User: Which surface of cofilin from the Fusarium fujikuroi species complex does this nanobody cover?

Target: MSVCEDVSPDCPTVLAQLRDDKKFKYIIYKVVNGMLVTETTAVDGVWDDLKERLLSEHPRFPAFAIYDFGEDYQHKLALISWCPDTAPPRIKMAQKSNQTFLKRMLDSPSIDILASDEADLDEGPILEHLDKL

Starting nanobody: QVQLQESGGGLVQAGGSLRLSCAASGRTYTILRMGWFRQAPGTEREFVAAILWYQDRTYYADSVKGRFTISIDKAKNTVYLQMNSLKPEDTAVYYCAAALSMRMSAPYHYWGQGTQVTVSS

Computed backbone of the complex, before any changes:
């Protein structure tokens, strides 16, 4: 089952480092055997780096990402809930439950992105939305 | 490196109510579960209630179910225990505890010093 039943101790710590210390540009989380774990932390990069990693490393399995849009966007944060269209229905349902947990842990992101394919990760529409906030 | 400070204990007559508070400080972002325990003289510490910090899920000992309510105020890093319909058997030192795991079977890592609740007949 892919529903999050516990959290690796480092997950809240790396989130605090991203949010409070601006140490990371993005974080990728995944759920392994019911535990939320940190897959990747990146100290720098751009949106397309995160997009490429999600597409290449999670073509059939979900992930979560937190991305800081930087100073130009007042460090607004996105929560990306990546769940490819090829994922089984039970995995898609678990992703919804896990998204709710992560939104609470993040204390409500500036933007919440539900992505199932490459087009859902296009930066342009996301930046247009951020500009209206 | 989490510090917990209870408050709100005192003397109350049977049938009355008290609200306990537990303020957390330090590395509070590591907390995943908060709990209340109690210990009367000559007895073992017993579980009272717990709440998962990031989920809307609570657990209660059978002896307090329906009478006690655990809740949190995330902005203040504070957990509460609302105790209603108090009985002399509820007399105990109440302890706040914080856990770094959401699993109910995992131990609590941090403990407060306790606050006395005394329920008179």
């Amino acid at each position: 089952m892919s529903v999050c039943e516990d959290v690796s101790p480092d997950c809240p710590t790396v989130l605090a480092q991203l949010r409070d210390d601006k140490k990371f540009k993005y974080i990728i989380y995944k759920v392994v055997n019911g535990m939320l774990v940190t897959e990747t932390t990146a100290v720098d990069g751009v949106w397309d780096d995160l997009k490429e990693r999600l597409l290449s490393e999670h073509p059939r399995f979900p992930a979560f990402a937190i991305y800081d849009f930087g100073e130009d966007y007042q460090h607004k944060l996105a929560l990306i809930s990546w769940c490819p269209d090829t994922a089984p229905p039970r995995i898609k349902m678990a992703q919804k439950s896990n998204q709710t947990f992560l939104k609470r842990m993040l204390d409500s992101p500036s933007i919440d992105i539900l992505a199932s394919d490459e087009a859902d990760l296009d930066e342009g529409p996301i930046l247009e939305h951020l500009d209206k906030l | 490196q989490v510090q917990l400070q209870e408050s709100g204990g005192g003397l109350v007559q049977a049938g009355g109510s008290l609200r306990l508070s537990c303020a957390a400080s330090g590395r509070t972002y590591t907390i995943l579960r908060m709990g209340w325990f109690r210990q009367a003289p000559g007895t073992e510490r017993e579980f009272v209630a717990a709440i998962l910090w990031y989920q809307d899920r609570t657990y209660y000992a059978d002896s307090v179910k329906g009478r006690f309510t655990i809740s949190i105020d995330k902005a203040k890093n504070t957990v509460y225990l609302q105790m209603n319909s108090l009985k002399p058997e509820d007399t105990a030192v109440y302890y706040c505890a914080a856990a770094l795991s959401m699993r109910m079977s995992a131990p609590y890592h941090y403990w407060g010093q306790g606050t006395q609740v005394t329920v008179s007949s």

Reply: It covers the target's E5–V7 loop and two helical patches, one around P12 and one around F101. All structures and outcomes here are predicted by a model, not measured. Numbering runs sequentially along each chain.

User: What does the binder swap D56E do?

Reply: The modelled interaction is essentially unchanged. Either acid in CDR2 only grazes target R104, and although binder M102 gains contact with target V7, the parent sequence stays.

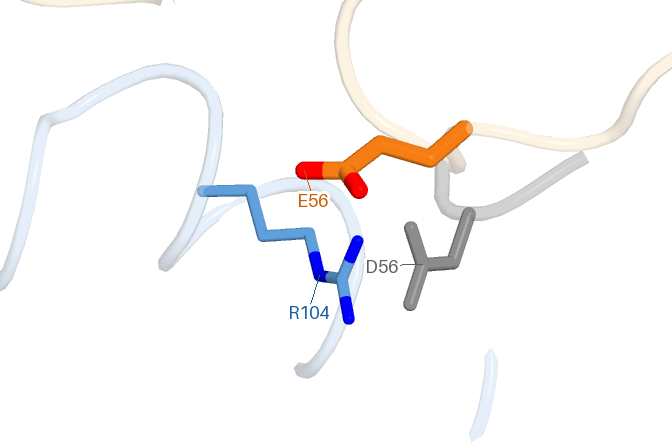
D56E beside target R104, with the old side chain gray, the new one orange and target residues blue. Dashes in these pictures mark polar contacts in a single prediction; only those that persist from model to model count as bonds in the text.

User: And Y29S, Y54M and S101T together?

Reply: The modelled interaction gets much weaker, with no reliable pose. In the parent sequence, Y29 (CDR1) rests on target P12, T13 and A16, Y54 (CDR2) on target F101, R104 and M105, and S101 (CDR3) hydrogen-bonds to target D6. Losing two broad rings may be the cause.

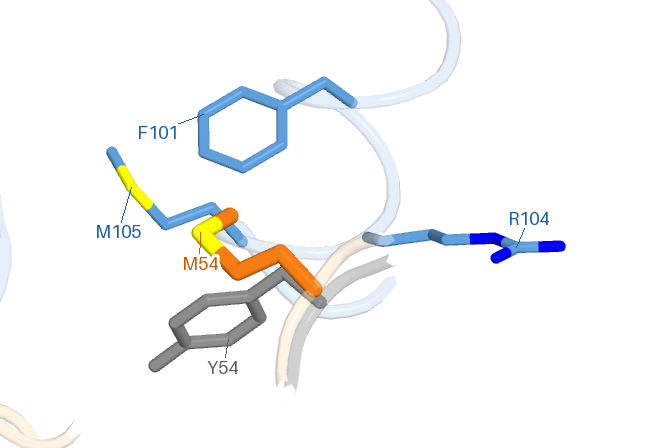
Y54M overlaid on the earlier pose, near target F101, R104 and M105.

User: What about Y29F with Y54F?

Reply: This variant is also predicted to interact far more weakly, and its placement is uncertain. Both rings remain, so at least one tyrosine hydroxyl seems to matter, though the contacts don't show why.

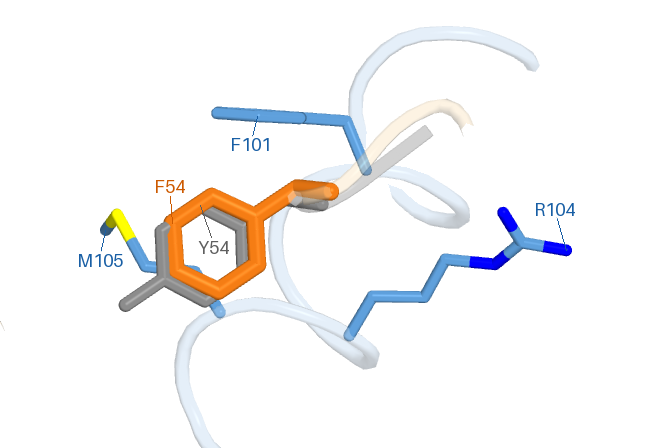
Y54F beside target F101, R104 and M105.

User: How do Y54R and L100W fare?

Reply: They greatly weaken the modelled interaction, leaving no dependable pose. Arginine would bring positive charge near target R104, while tryptophan adds bulk in CDR3 where leucine only brushes target V7. Either could be responsible.

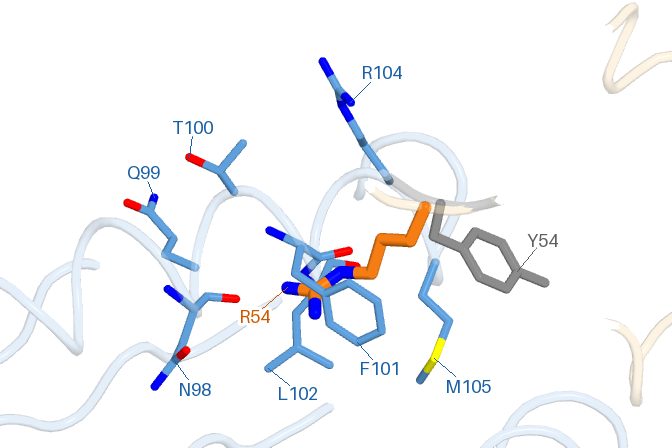
Y54R overlaid on the earlier pose, near target F101, R104 and M105.

User: And L32Y with M102D?

Reply: The predicted interaction is much weaker, without a convincing pose. Binder L32 normally lies against target V7, while M102 packs on target E5, D6 and F101 and makes a backbone hydrogen bond to D6. Aspartate there might repel the two acids, and tyrosine might crowd V7.

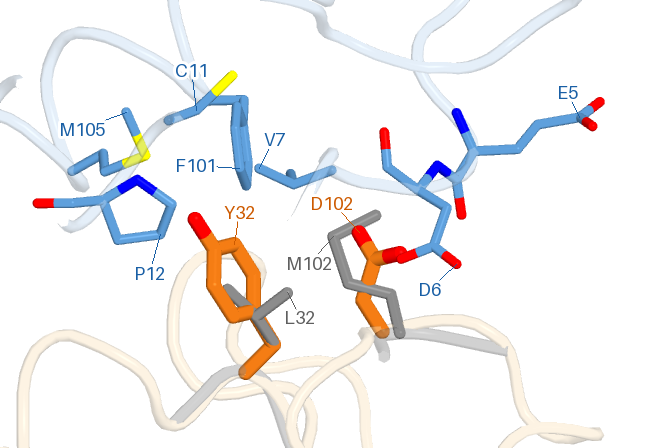
M102D and L32Y overlaid on the earlier pose, near target E5, D6, V7 and F101.

User: What happens with T30V?

Reply: The modelled interaction gets stronger, and this variant becomes the parent sequence. Valine replaces a CDR1 hydroxyl with a methyl, but both residues only skim target P12 and T13, so the contacts don't explain the gain.

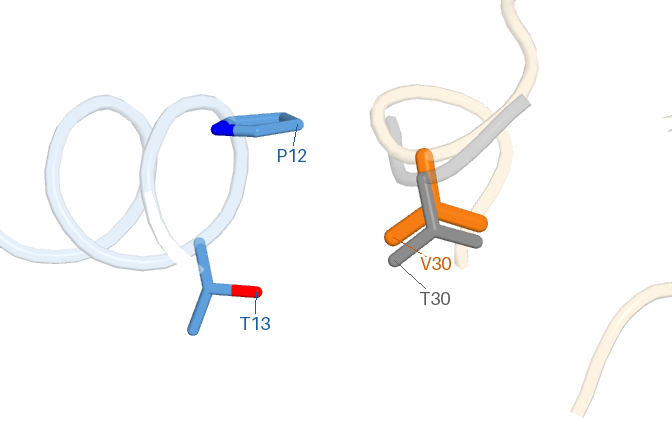
T30V beside target P12 and T13.

User: What about Y29S with L32T?

Reply: The modelled interaction weakens sharply, and the binder has no clear placement. Both CDR1 side chains become small and polar, plausibly giving up cover over target P12, T13, A16 and V7.

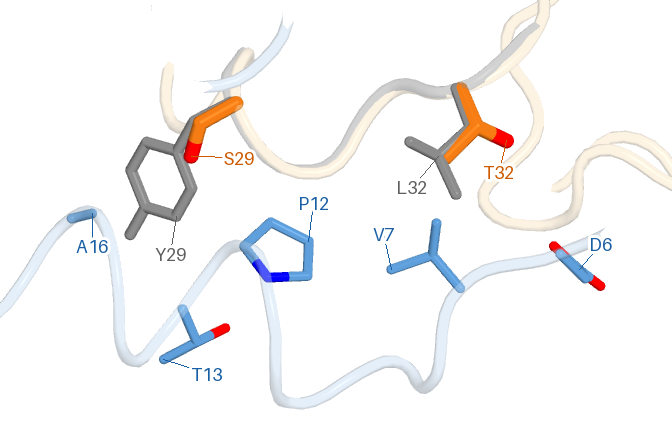
Y29S and L32T overlaid on the earlier pose, near target V7, P12, T13 and A16.

User: And V30Q with S101N?

Reply: A far weaker interaction is predicted, with no trustworthy pose. Amides replace the valine near target P12 and T13 and the serine bonded to target D6. Their effects can't be separated.

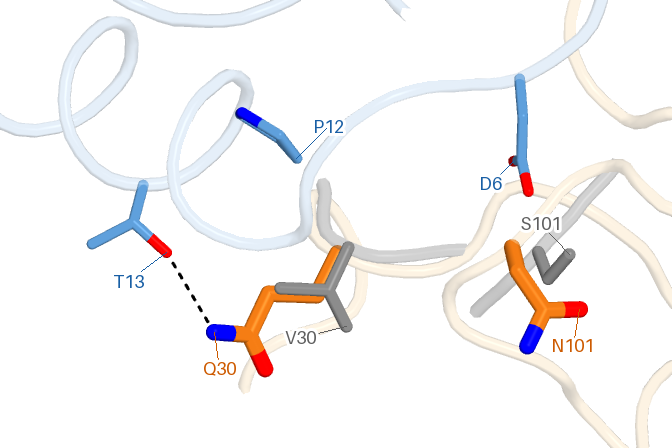
V30Q and S101N beside target D6, P12 and T13.

User: How about Y54E, S101E and R103L?

Reply: The modelled interaction becomes much weaker, and the pose is unresolved. In the parent sequence, Y54 packs on the target helix and makes a backbone hydrogen bond to R104, while R103 in CDR3 forms salt bridges with target E5 and D6. The variant removes that ring and positive charge and puts an acid near D6, where repulsion may contribute.

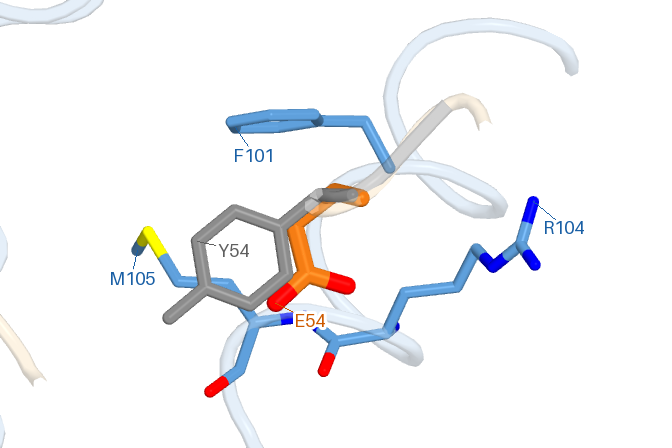
Y54E overlaid on the earlier pose, near target F101, R104 and M105.

User: What do Q55L, S101Y and R103N do?

Reply: Together they strengthen the modelled interaction, and all are carried forward. Binder Y101 trades serine's hydrogen bond for packing on target D6, P9 and M35, and L100 also settles against P9. N103 gives up the salt bridges but makes a backbone hydrogen bond to D6. L55 in CDR2 touches target F101 more lightly than glutamine does, and M102 loses target E5. The wider nonpolar contact may outweigh these losses, but no swap is isolated.

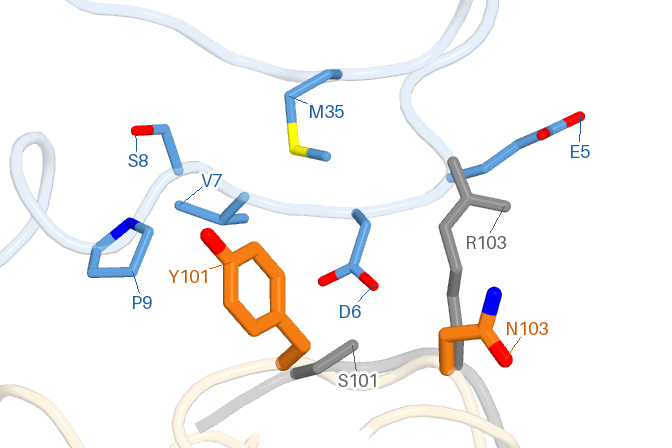
S101Y and R103N beside target E5, D6, P9 and M35.

User: And L32A with W53R?

Reply: The modelled interaction gets much stronger, making this the new parent sequence. A32 lets go of target V7, which binder Y54 now contacts. R53 in CDR2 grazes target P12, R104 and M105, where tryptophan has no steady contact. The pair may give Y54 room to settle, though that is an inference.

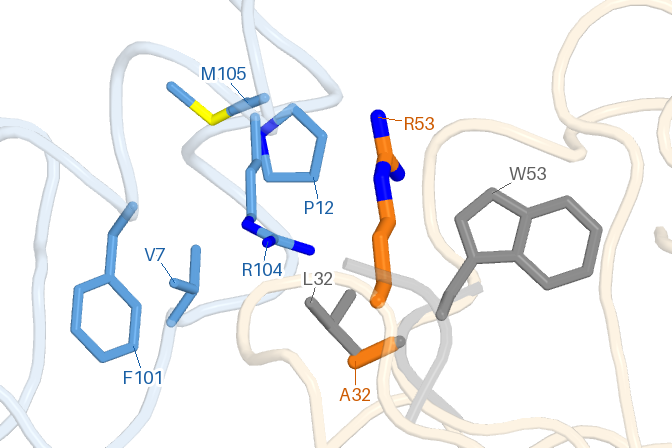
L32A and W53R near target V7, P12, R104 and M105.

User: What about V30I, Y101S and M104E?

Reply: Predicted binding is far weaker, with no credible pose. Serine removes the ring lying on target D6, P9 and M35, a plausible cost. However, isoleucine also enlarges a marginal contact, and glutamate adds charge at binder position 104, which has no steady target contact.

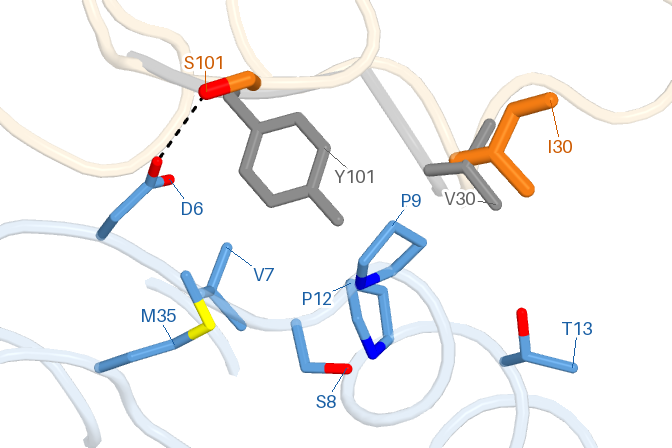
Y101S and V30I beside target D6, P9, P12, T13 and M35.

User: How does L55R fare?

Reply: It weakens the modelled interaction. Leucine packs on target F101 in the current parent sequence, and arginine keeps that contact while adding a hydrogen bond to the backbone of target C4. The cost of burying a charge, or of placing it near target R104, may exceed that gain.

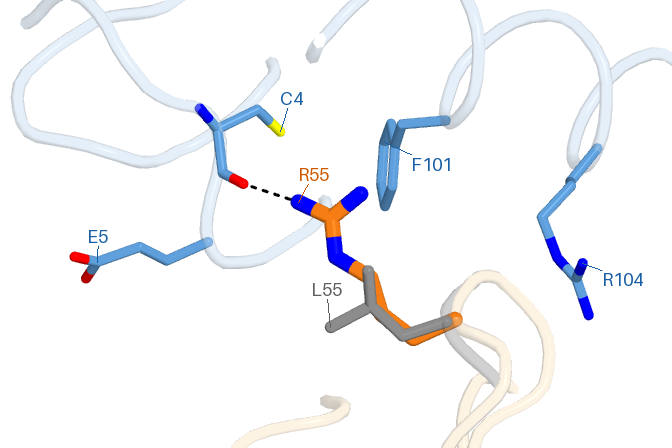
L55R beside target C4, F101 and R104.

User: And Y29D with N103R?

Reply: The modelled interaction gets much weaker. D29 hardly reaches target P12, T13 and A16, which tyrosine covers. R103 keeps the backbone bond and restores a salt bridge to target D6, so the lost packing is the likelier cause.

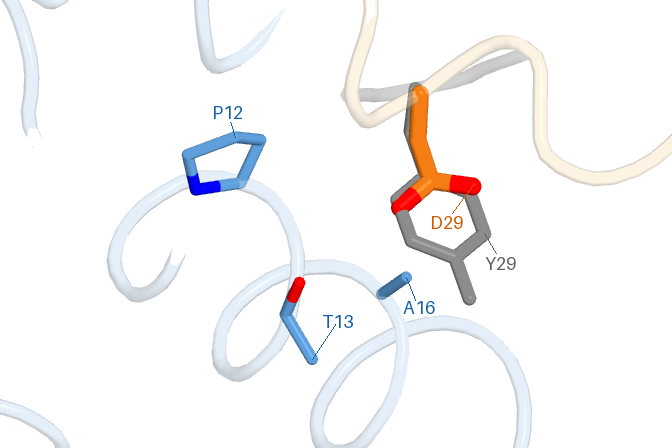
Y29D beside target P12, T13 and A16.

User: What does Y54R do alone?

Reply: A much weaker interaction is predicted, with no settled pose. Tyrosine bridges target V7, F101, R104 and M105, and a flexible, positive side chain probably suits that largely nonpolar patch poorly.

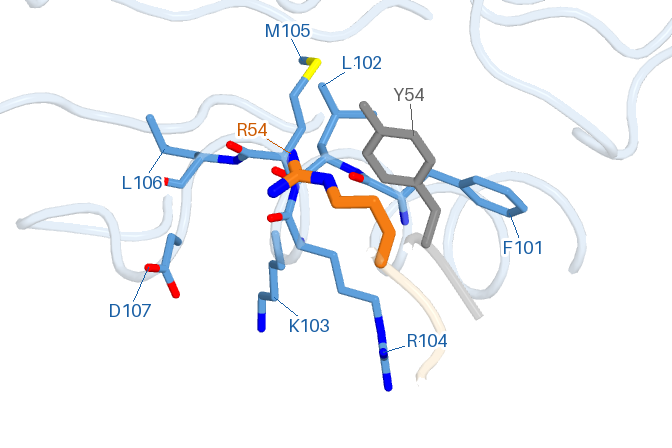
Y54R overlaid on the earlier pose, near target F101, R104 and M105.

User: Which design is best overall?

Reply: The one carrying T30V, L32A, W53R, Q55L, S101Y and R103N. Its modelled interaction is much stronger than the starting nanobody's, and its interface is confidently predicted.

Final sequence: QVQLQESGGGLVQAGGSLRLSCAASGRTYVIARMGWFRQAPGTEREFVAAILRYLDRTYYADSVKGRFTISIDKAKNTVYLQMNSLKPEDTAVYYCAAALYMNMSAPYHYWGQGTQVTVSS

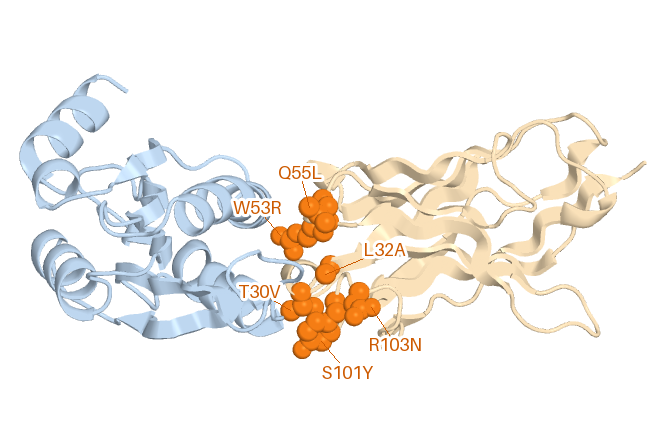
The final complex, with the target pale blue, the binder pale orange and changed side chains as orange spheres.

User: So what does this target want from a binder?

Reply: The predictions favor three binder tyrosines: Y29 on target P12, T13 and A16, Y54 on target V7, F101, R104 and M105, and Y101 on target D6, P9 and M35. Only Y54 is tested by a swap on its own.

Around them, nonpolar L55 and M102 cover target F101, and L100 meets P9. Binder M102 and N103 hold target D6 through backbone hydrogen bonds, R27 hydrogen-bonds to target T13, and D56 forms a salt bridge with target R104. Valine is favored at binder position 30, as is a small A32 paired with R53.

The predictions argue against replacing the tyrosines, even with phenylalanine at both 29 and 54, and against arginine at 54 or 55. Less certainly, they disfavor acids facing the target's E5 and D6.